Designing a minibinder against a helix-turn-helix regulator

The surface this binder covers is part helix and part strand. The helices offer prolines, a glycine and exposed tyrosine and histidine rings, while the strands carry positively charged lysine and arginine side chains. It belongs to a helix-turn-helix transcriptional regulator from Actinomycetes, and the sequence shown may be one domain of that protein.

Target: MRDFVRGAVRLHILHHAAEQEIHGAWMTEELARHGYRISPGTLYPTLHRLEGEGLLTSRQEAVDGKVRRLYRATDAGHAALAEDRAALAELVREVLPGFRVVQTGPAGAGAAASGADGAHREASTESR

Starting minibinder, 63 residues: PPVDVDEPELLMDAIYRHQDRGRYGEILDLVERNPESYRRAARDFGEDPDRFYAEIRRKHAAQ

Computed backbone of the complex, before any changes:
Amino acid sequence: MRDFVRGAVRLHILHHAAEQEIHGAWMTEELARHGYRISPGTLYPTLHRLEGEGLLTSRQEAVDGKVRRLYRATDAGHAALAEDRAALAELVREVLPGFRVVQTGPAGAGAAASGADGAHREASTESR
Amino acid sequence: PPVDVDEPELLMDAIYRHQDRGRYGEILDLVERNPESYRRAARDFGEDPDRFYAEIRRKHAAQ
């Protein structure tokens, strides 16, 4: 698996685990919806490494006669997600000139403005 | 706590945890003591049970 894809998968996992408890089968399907075909032999070790790093914690739950391991982000996991998001936003500014990551503020947040430097790129980029 | 080998997700989760930690002997013990449970669980997870087992044996021998 390419290093960039590995980083994107990590970010997807942290993002979803910060919002809800997740399990491996669900995460496999979610990644597939975003175009990532990640085998269980890659995904489960990734979850285990994130847990071993203290970014995820897990518990077992019996659901419909099956036992599943449910993961959620720890406080350290939420902090790592924030760092990864900041790094991604910076990379987007550098690698995708003219594209903007708009921070959503209080109600009524304004439109993105175009970049200022010498290239005269004017198009406002909307993103949410 | 012992692995519930009749639950495919828990068996494969344990196998992958051992694999990540390089504990290939533990995987071989689980598989060889529970061959039918292993084969079912591996197939449910899209693993070729014979190929996966052979790979674990190779890695164990290399330690």
């Amino acid at each position: 698996m390419r290093d960039f894809v590995r980083g994107a998968v990590r970010l997807h996992i942290l993002h979803h685990a910060a919002e809800q408890e997740i399990h491996g089968a669900w995460m496999t399907e979610e990644l597939a919806r975003h175009g990532y075909r990640i085998s269980p032999g890659t995904l489960y070790p990734t979850l285990h490494r994130l847990e071993g790093e203290g970014l995820l914690t897990s518990r077992q739950e019996a659901v419909d006669g099956k036992v599943r391991r449910l993961y959620r982000a720890t406080d350290a996991g939420h902090a790592a997600l924030a760092e990864d998001r900041a790094a991604l936003a910076e990379l987007v500014r550098e690698v995708l000139p003219g594209f903007r990551v708009v921070q959503t503020g209080p109600a009524g947040a304004g439109a993105a403005a175009s970049g200022a430097d010498g290239a005269h790129r004017e198009a406002s980029t909307e993103s949410r | 706590p012992p692995v519930d080998v009749d639950e495919p997700e828990l068996l494969m989760d344990a196998i992958y945890r051992h694999q990540d930690r390089g504990r290939y002997g533990e995987i071989l013990d689980l598989v060889e003591r529970n061959p039918e449970s292993y084969r079912r669980a591996a197939r449910d997870f899209g693993e070729d049970p014979d190929r996966f087992y052979a790979e674990i044996r190779r890695k164990h021998a290399a330690q």

All structures and binding outcomes here are computational estimates, and none has been measured. Each candidate is made from the reference, the best design so far, and compared with it. Mutations are always in the binder, and target residues are identified as such.

1. Q: What happens when Y16V in helix 1 is combined with F45Y in helix 3? A: The candidate ranks worse, so the starting design remains the reference. There, Y16 rests against target P40, G41, Y44 and P45, and F45 against target P40 and Y44. The candidate cannot be placed reliably, and either the lost ring or the added hydroxyl could be responsible.

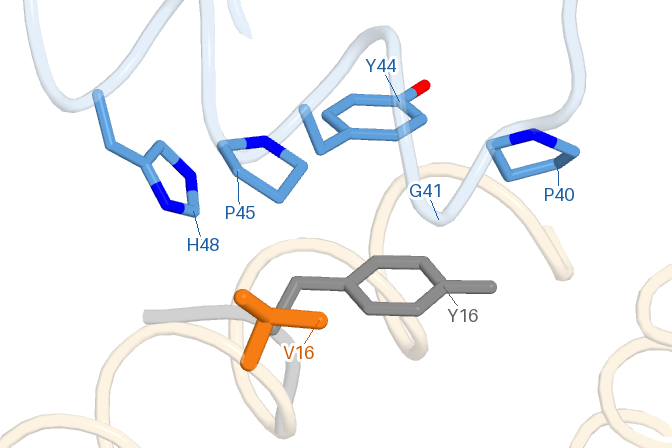
Y16V is shown with the old side chain in gray, the new one in orange, and target P40, G41, Y44, P45 and H48 in blue. Each close-up shows one of several predicted models, with close polar atoms joined by dashes; the text goes by what most predictions agree on, which may be fewer bonds.

2. Q: How does D20E, which lengthens an acid in helix 1, fare? A: It is predicted to strengthen binding greatly and enters the reference. D20 touches target P45 and forms a salt bridge with target R49. E20 keeps the proline contact but trades the bridge for packing and a hydrogen bond with target H48, which its extra methylene probably brings within reach.

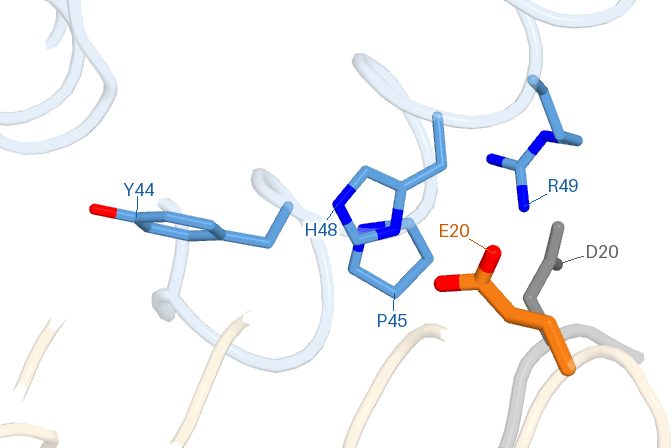
D20E is shown with target Y44, P45, H48 and R49.

3. Q: What about shortening an acid in the loop before helix 1, with E7D? A: The calculation strongly disfavors it. E7 lies against target V67, whereas the D7 candidate has no dependable docked arrangement. In this sequence, the shorter side chain may give up that contact without gaining another.

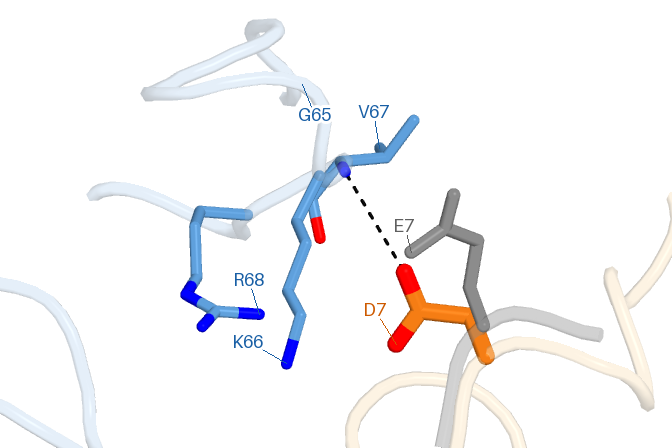
E7D appears beside target K66, V67 and R68.

4. Q: How does an aromatic ring in helix 1, introduced by E20F, compare? A: It ranks far worse. E20 contacts target P45 and hydrogen-bonds to target H48, but with F20 the binder's placement is uncertain. The phenylalanine side chain cannot make that bond and may also be too bulky here.

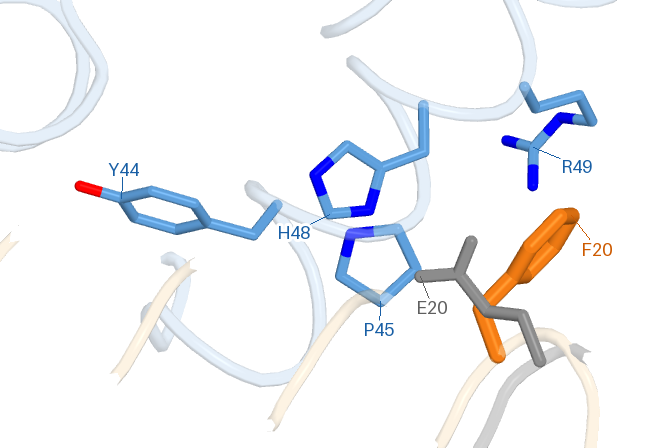
E20F is drawn with target P45, H48 and R49.

5. Q: What follows from pairing Y16F with E20L in helix 1? A: Binding is predicted to weaken sharply, and no reliable complex emerges. Y16, which sits against target P40, G41 and Y44, loses its hydroxyl, while E20 loses the carboxylate that bonds to target H48. Their separate effects cannot be told apart.

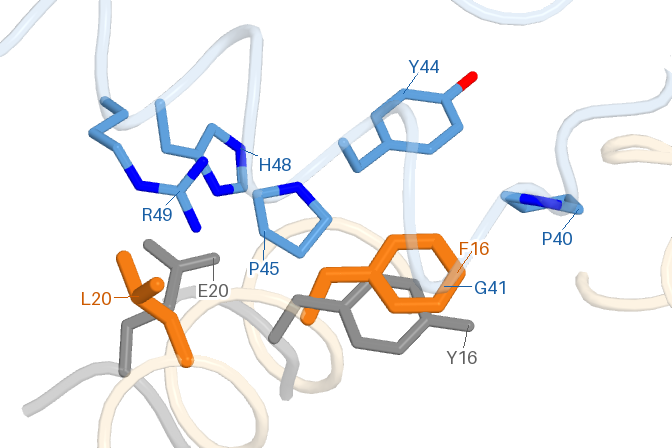
Y16F and E20L are shown among target P40, G41, Y44, P45, H48 and R49.

6. Q: What if E7D in the loop comes together with L10A in helix 1? A: The pair ranks far better, and both mutations are carried forward. E7's contact with target V67 gives way to a salt bridge from D7 to target R68. L10 leans on target Q60 and V67, whereas A10 only grazes target V67 and R68. Elsewhere, D13 gains a backbone hydrogen bond with target H48 and packing against target R69, and Y16 exchanges target P40 for target P45. E20 loses its target P45 contact and its hydrogen bond to target H48. Since only L10A separates this from candidate 3, trimming the leucine may let the binder settle where D7 is useful. L10A alone is untested.

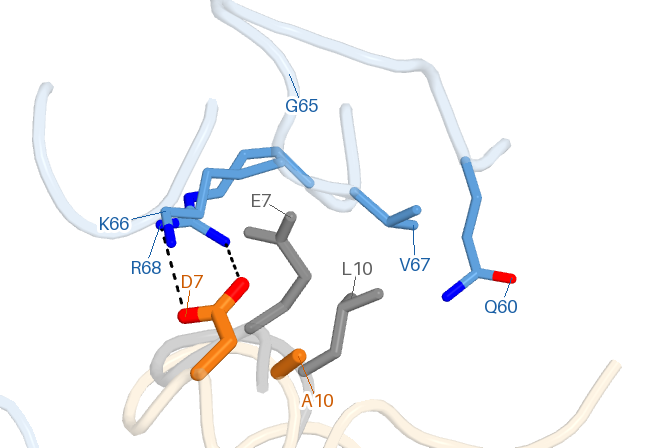
E7D and L10A appear with target Q60, K66, V67 and R68.

7. Q: Does cutting a helix 1 side chain back to a methyl, with E20A, matter? A: The ranking is essentially unchanged, and the reference keeps E20. The glutamate now touches target H48 and R49, and alanine retains the histidine contact. With its hydrogen bond already gone, E20 seems to contribute less than it does in candidate 2.

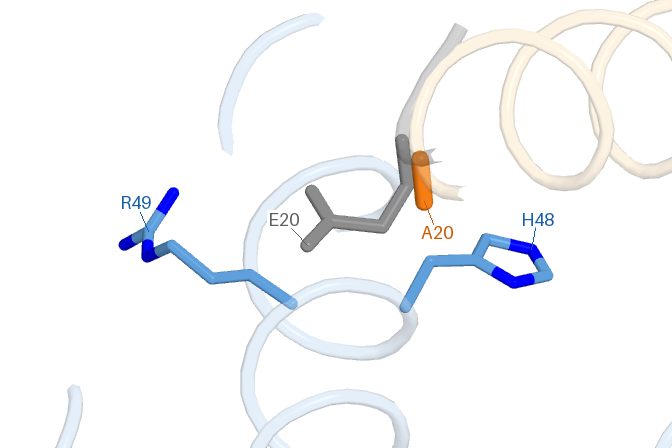
E20A is shown next to target H48 and R49.

8. Q: What does F45V do in helix 3? A: It is strongly disfavored by the calculation. F45 covers target P40, G41 and Y44, and its backbone hydrogen-bonds to that of target G41. The valine candidate finds no trustworthy fit, perhaps because a small branched side chain cannot span this patch as a ring does.

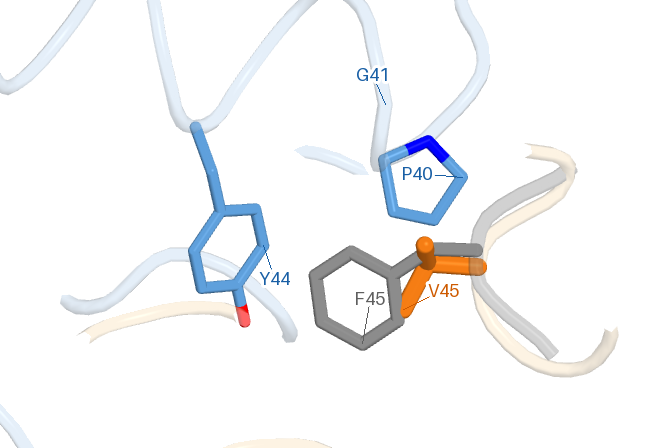
F45V is overlaid on the reference pose with target P40, G41 and Y44.

9. Q: How does lengthening another helix 1 acid, with D13E, turn out? A: The candidate ranks far worse. D13 hydrogen-bonds to target H48 and forms a salt bridge with target R69. E13 keeps the bridge, touches target Y44 and bonds to target Y71, but loses the histidine bonds. F45 also loses its packing and backbone bond with target G41. These losses apparently outweigh the gains, which include Y16 reaching target P40 and E20 pairing with target R49.

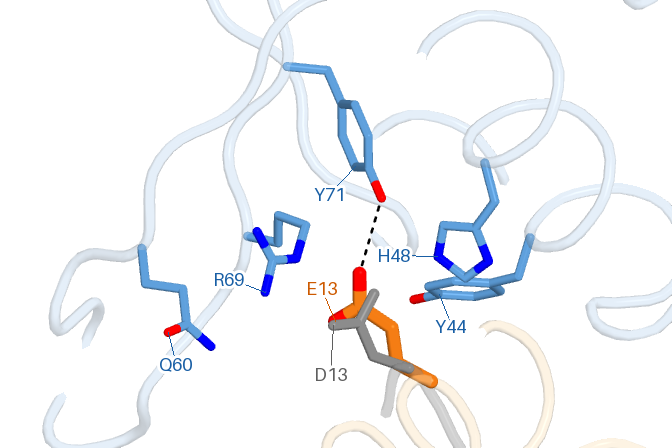
D13E is drawn with target Y44, H48, R69 and Y71.

10. Q: What comes of placing a hydrophobic residue in the loop with D7L? A: A large weakening of binding is predicted. Leucine cannot reproduce the salt bridge between D7 and target R68, and the candidate has no convincing position on the target. Both the lost charge and the added bulk may count.

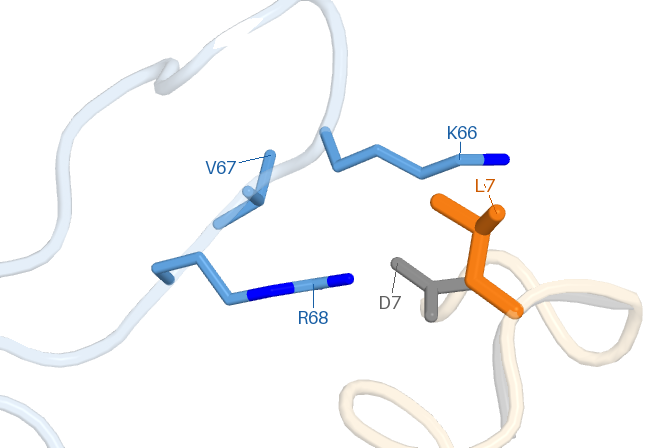
D7L is laid onto the reference pose beside target K66, V67 and R68.

11. Q: How does E9D, a shorter acid in helix 1, rank? A: Far worse than the reference. E9 lies against target Y44 and R68, hydrogen-bonding to the tyrosine and forming a salt bridge with the arginine. The D9 complex is too uncertain to read, but because the charge is unchanged, reach is the likely problem.

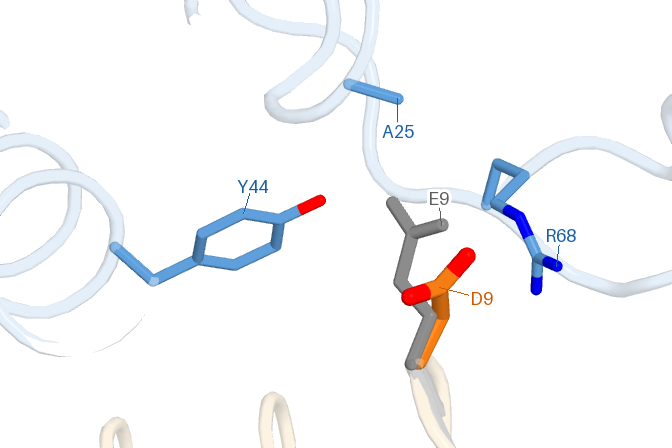
E9D is superimposed on the reference pose with target A25, Y44 and R68.

12. Q: And F45I, which puts a side chain one carbon larger than valine in helix 3? A: The calculation disfavors it heavily and yields no reliable placement. The contacts of F45 with target P40, G41 and Y44 seem to depend on a broad, flat ring, since neither hydrophobic, branched residue substitutes for it.

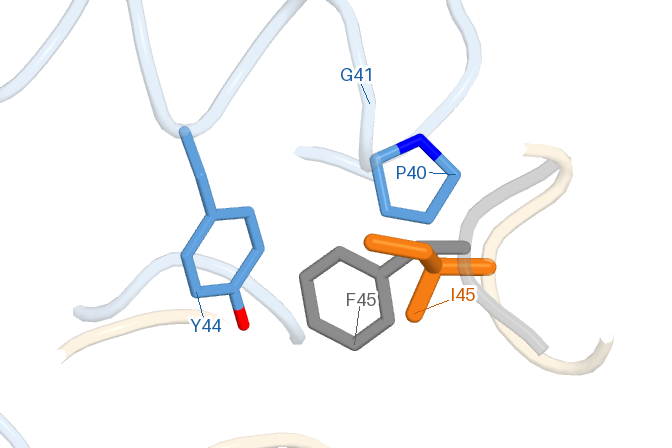
F45I is overlaid on the reference pose near target P40, G41 and Y44.

13. Q: What is the effect of R17H in helix 1? A: It is predicted to strengthen binding, and this candidate becomes the reference. R17 hydrogen-bonds to target H48 and forms a salt bridge with target E51, but holds its positive charge close to target R69. H17 gives up both bonds while still nestling against target H48 and R69. Histidine is mostly neutral, so relief of repulsion plausibly explains the gain.

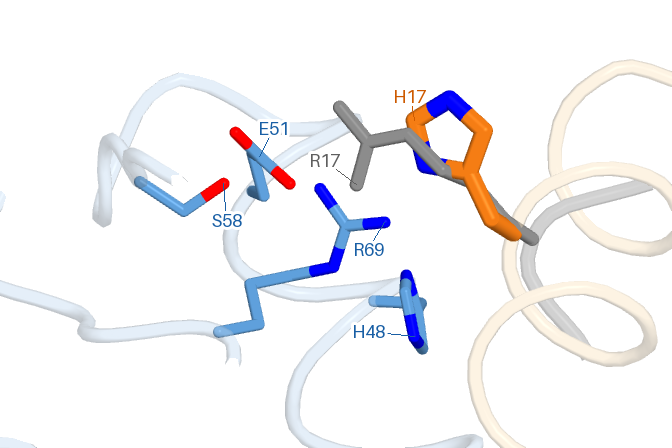
R17H appears with target H48, E51 and R69.

14. Q: How does Y16V in helix 1 fare by itself? A: It ranks far worse, with no dependable binding geometry. Y16 now lies across target Y44, P45 and H48, and valine is probably too small to cover those rings. Unlike in candidate 1, the effect belongs to this mutation alone.

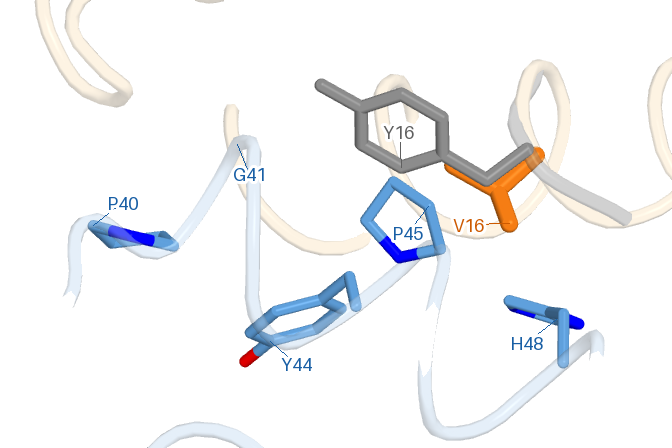
Y16V is laid onto the reference pose with target Y44, P45 and H48.

15. Q: What happens when helix 1 takes both E9V and Y16S? A: The pair is predicted to weaken binding greatly and leaves the docking unresolved. Valine cannot make E9's polar bonds to target Y44 and R68, and serine lacks the ring that meets target Y44, P45 and H48. Candidates 11 and 14 suggest that either loss could be costly.

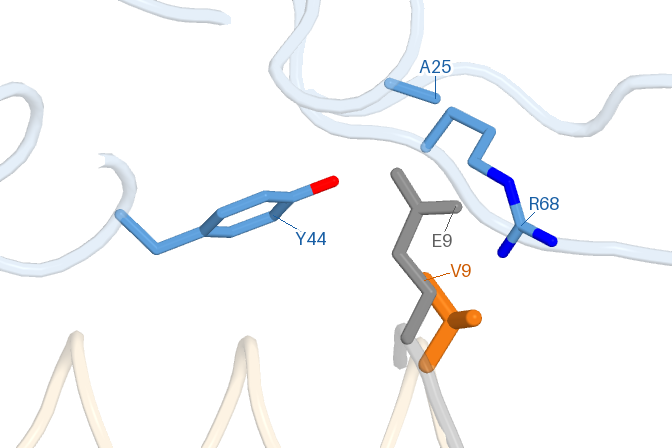
E9V is superimposed on the reference pose beside target A25, Y44 and R68.

16. Q: Where does D7A in the loop leave the design? A: It ranks worse. The salt bridge to target R68 disappears, and A7 makes no lasting contact with the target. Alanine adds no bulk, which suggests that the bridge itself is useful and that leucine pays an extra price for size.

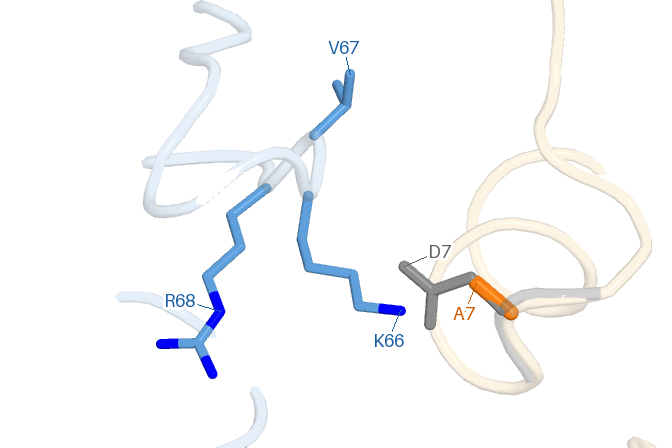
D7A is shown with target K66, V67 and R68.

17. Q: What if H17E brings a negative charge to helix 1? A: It is strongly disfavored. H17 rests on target H48 and R69, while the E17 candidate cannot be positioned with confidence. An acid might be expected to attract that arginine, so the contacts do not explain this result.

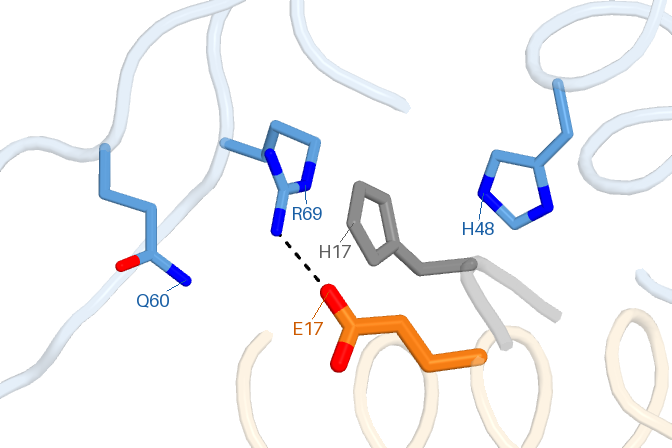
H17E is drawn with target H48, Q60 and R69.

18. Q: How do D7E in the loop and R21Y in helix 1 perform together? A: They rank far worse, and the reference stands. The loop acid leaves target R68 to touch and pair with target K66. R21 forms a salt bridge with target E51, which Y21 only brushes. Either change could account for the drop.

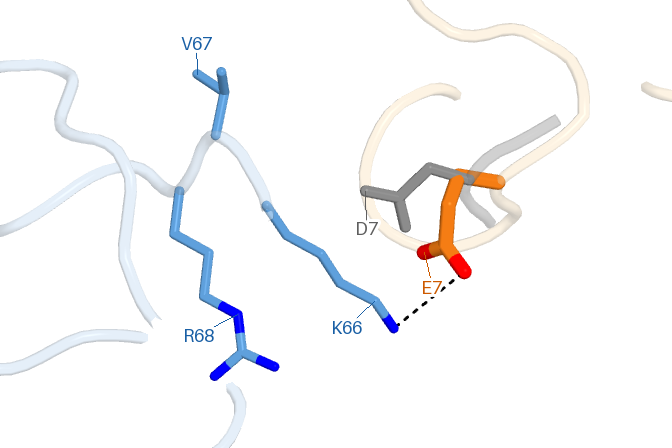
D7E appears alongside target K66, V67 and R68.

The best design overall is candidate 13, which carries E7D, L10A, R17H and D20E. It ranks far better than the start, and its interface is predicted with confidence.

Final design: PPVDVDDPEALMDAIYHHQERGRYGEILDLVERNPESYRRAARDFGEDPDRFYAEIRRKHAAQ

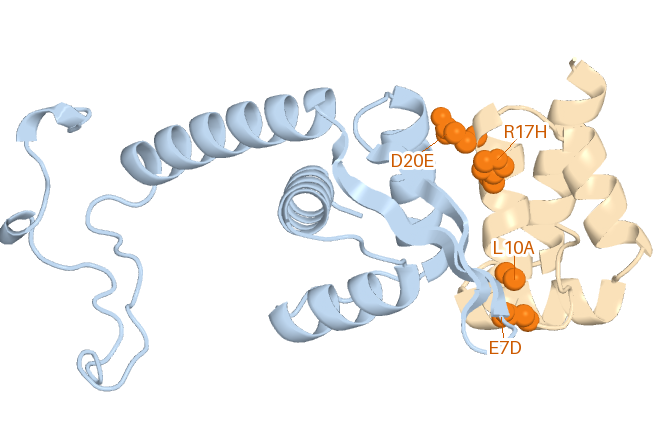
The whole final complex is shown with the target in pale blue, the binder in pale orange and the side chains that differ from the start as orange spheres.

Against this target, the predictions favor aromatic rings on the helical surface and well-placed acids at the basic strands. Binder Y16 and F45 together cover target P40, G41, Y44, P45 and H48. D7 and E9 pair with target R68, and D13 engages target H48 and R69. Length matters as well as charge: the calculation prefers glutamate at binder position 9, aspartate at 13, and aspartate at 7 when a small alanine occupies position 10.

At binder position 17, histidine is favored over both arginine and glutamate. Position 20 accepts glutamate or alanine once D7 and A10 are present, and R21 offers a salt bridge to target E51, though its value is not tested alone. The predictions argue against replacing either aromatic ring with a branched aliphatic side chain, removing the charge at position 7, or placing phenylalanine at position 20.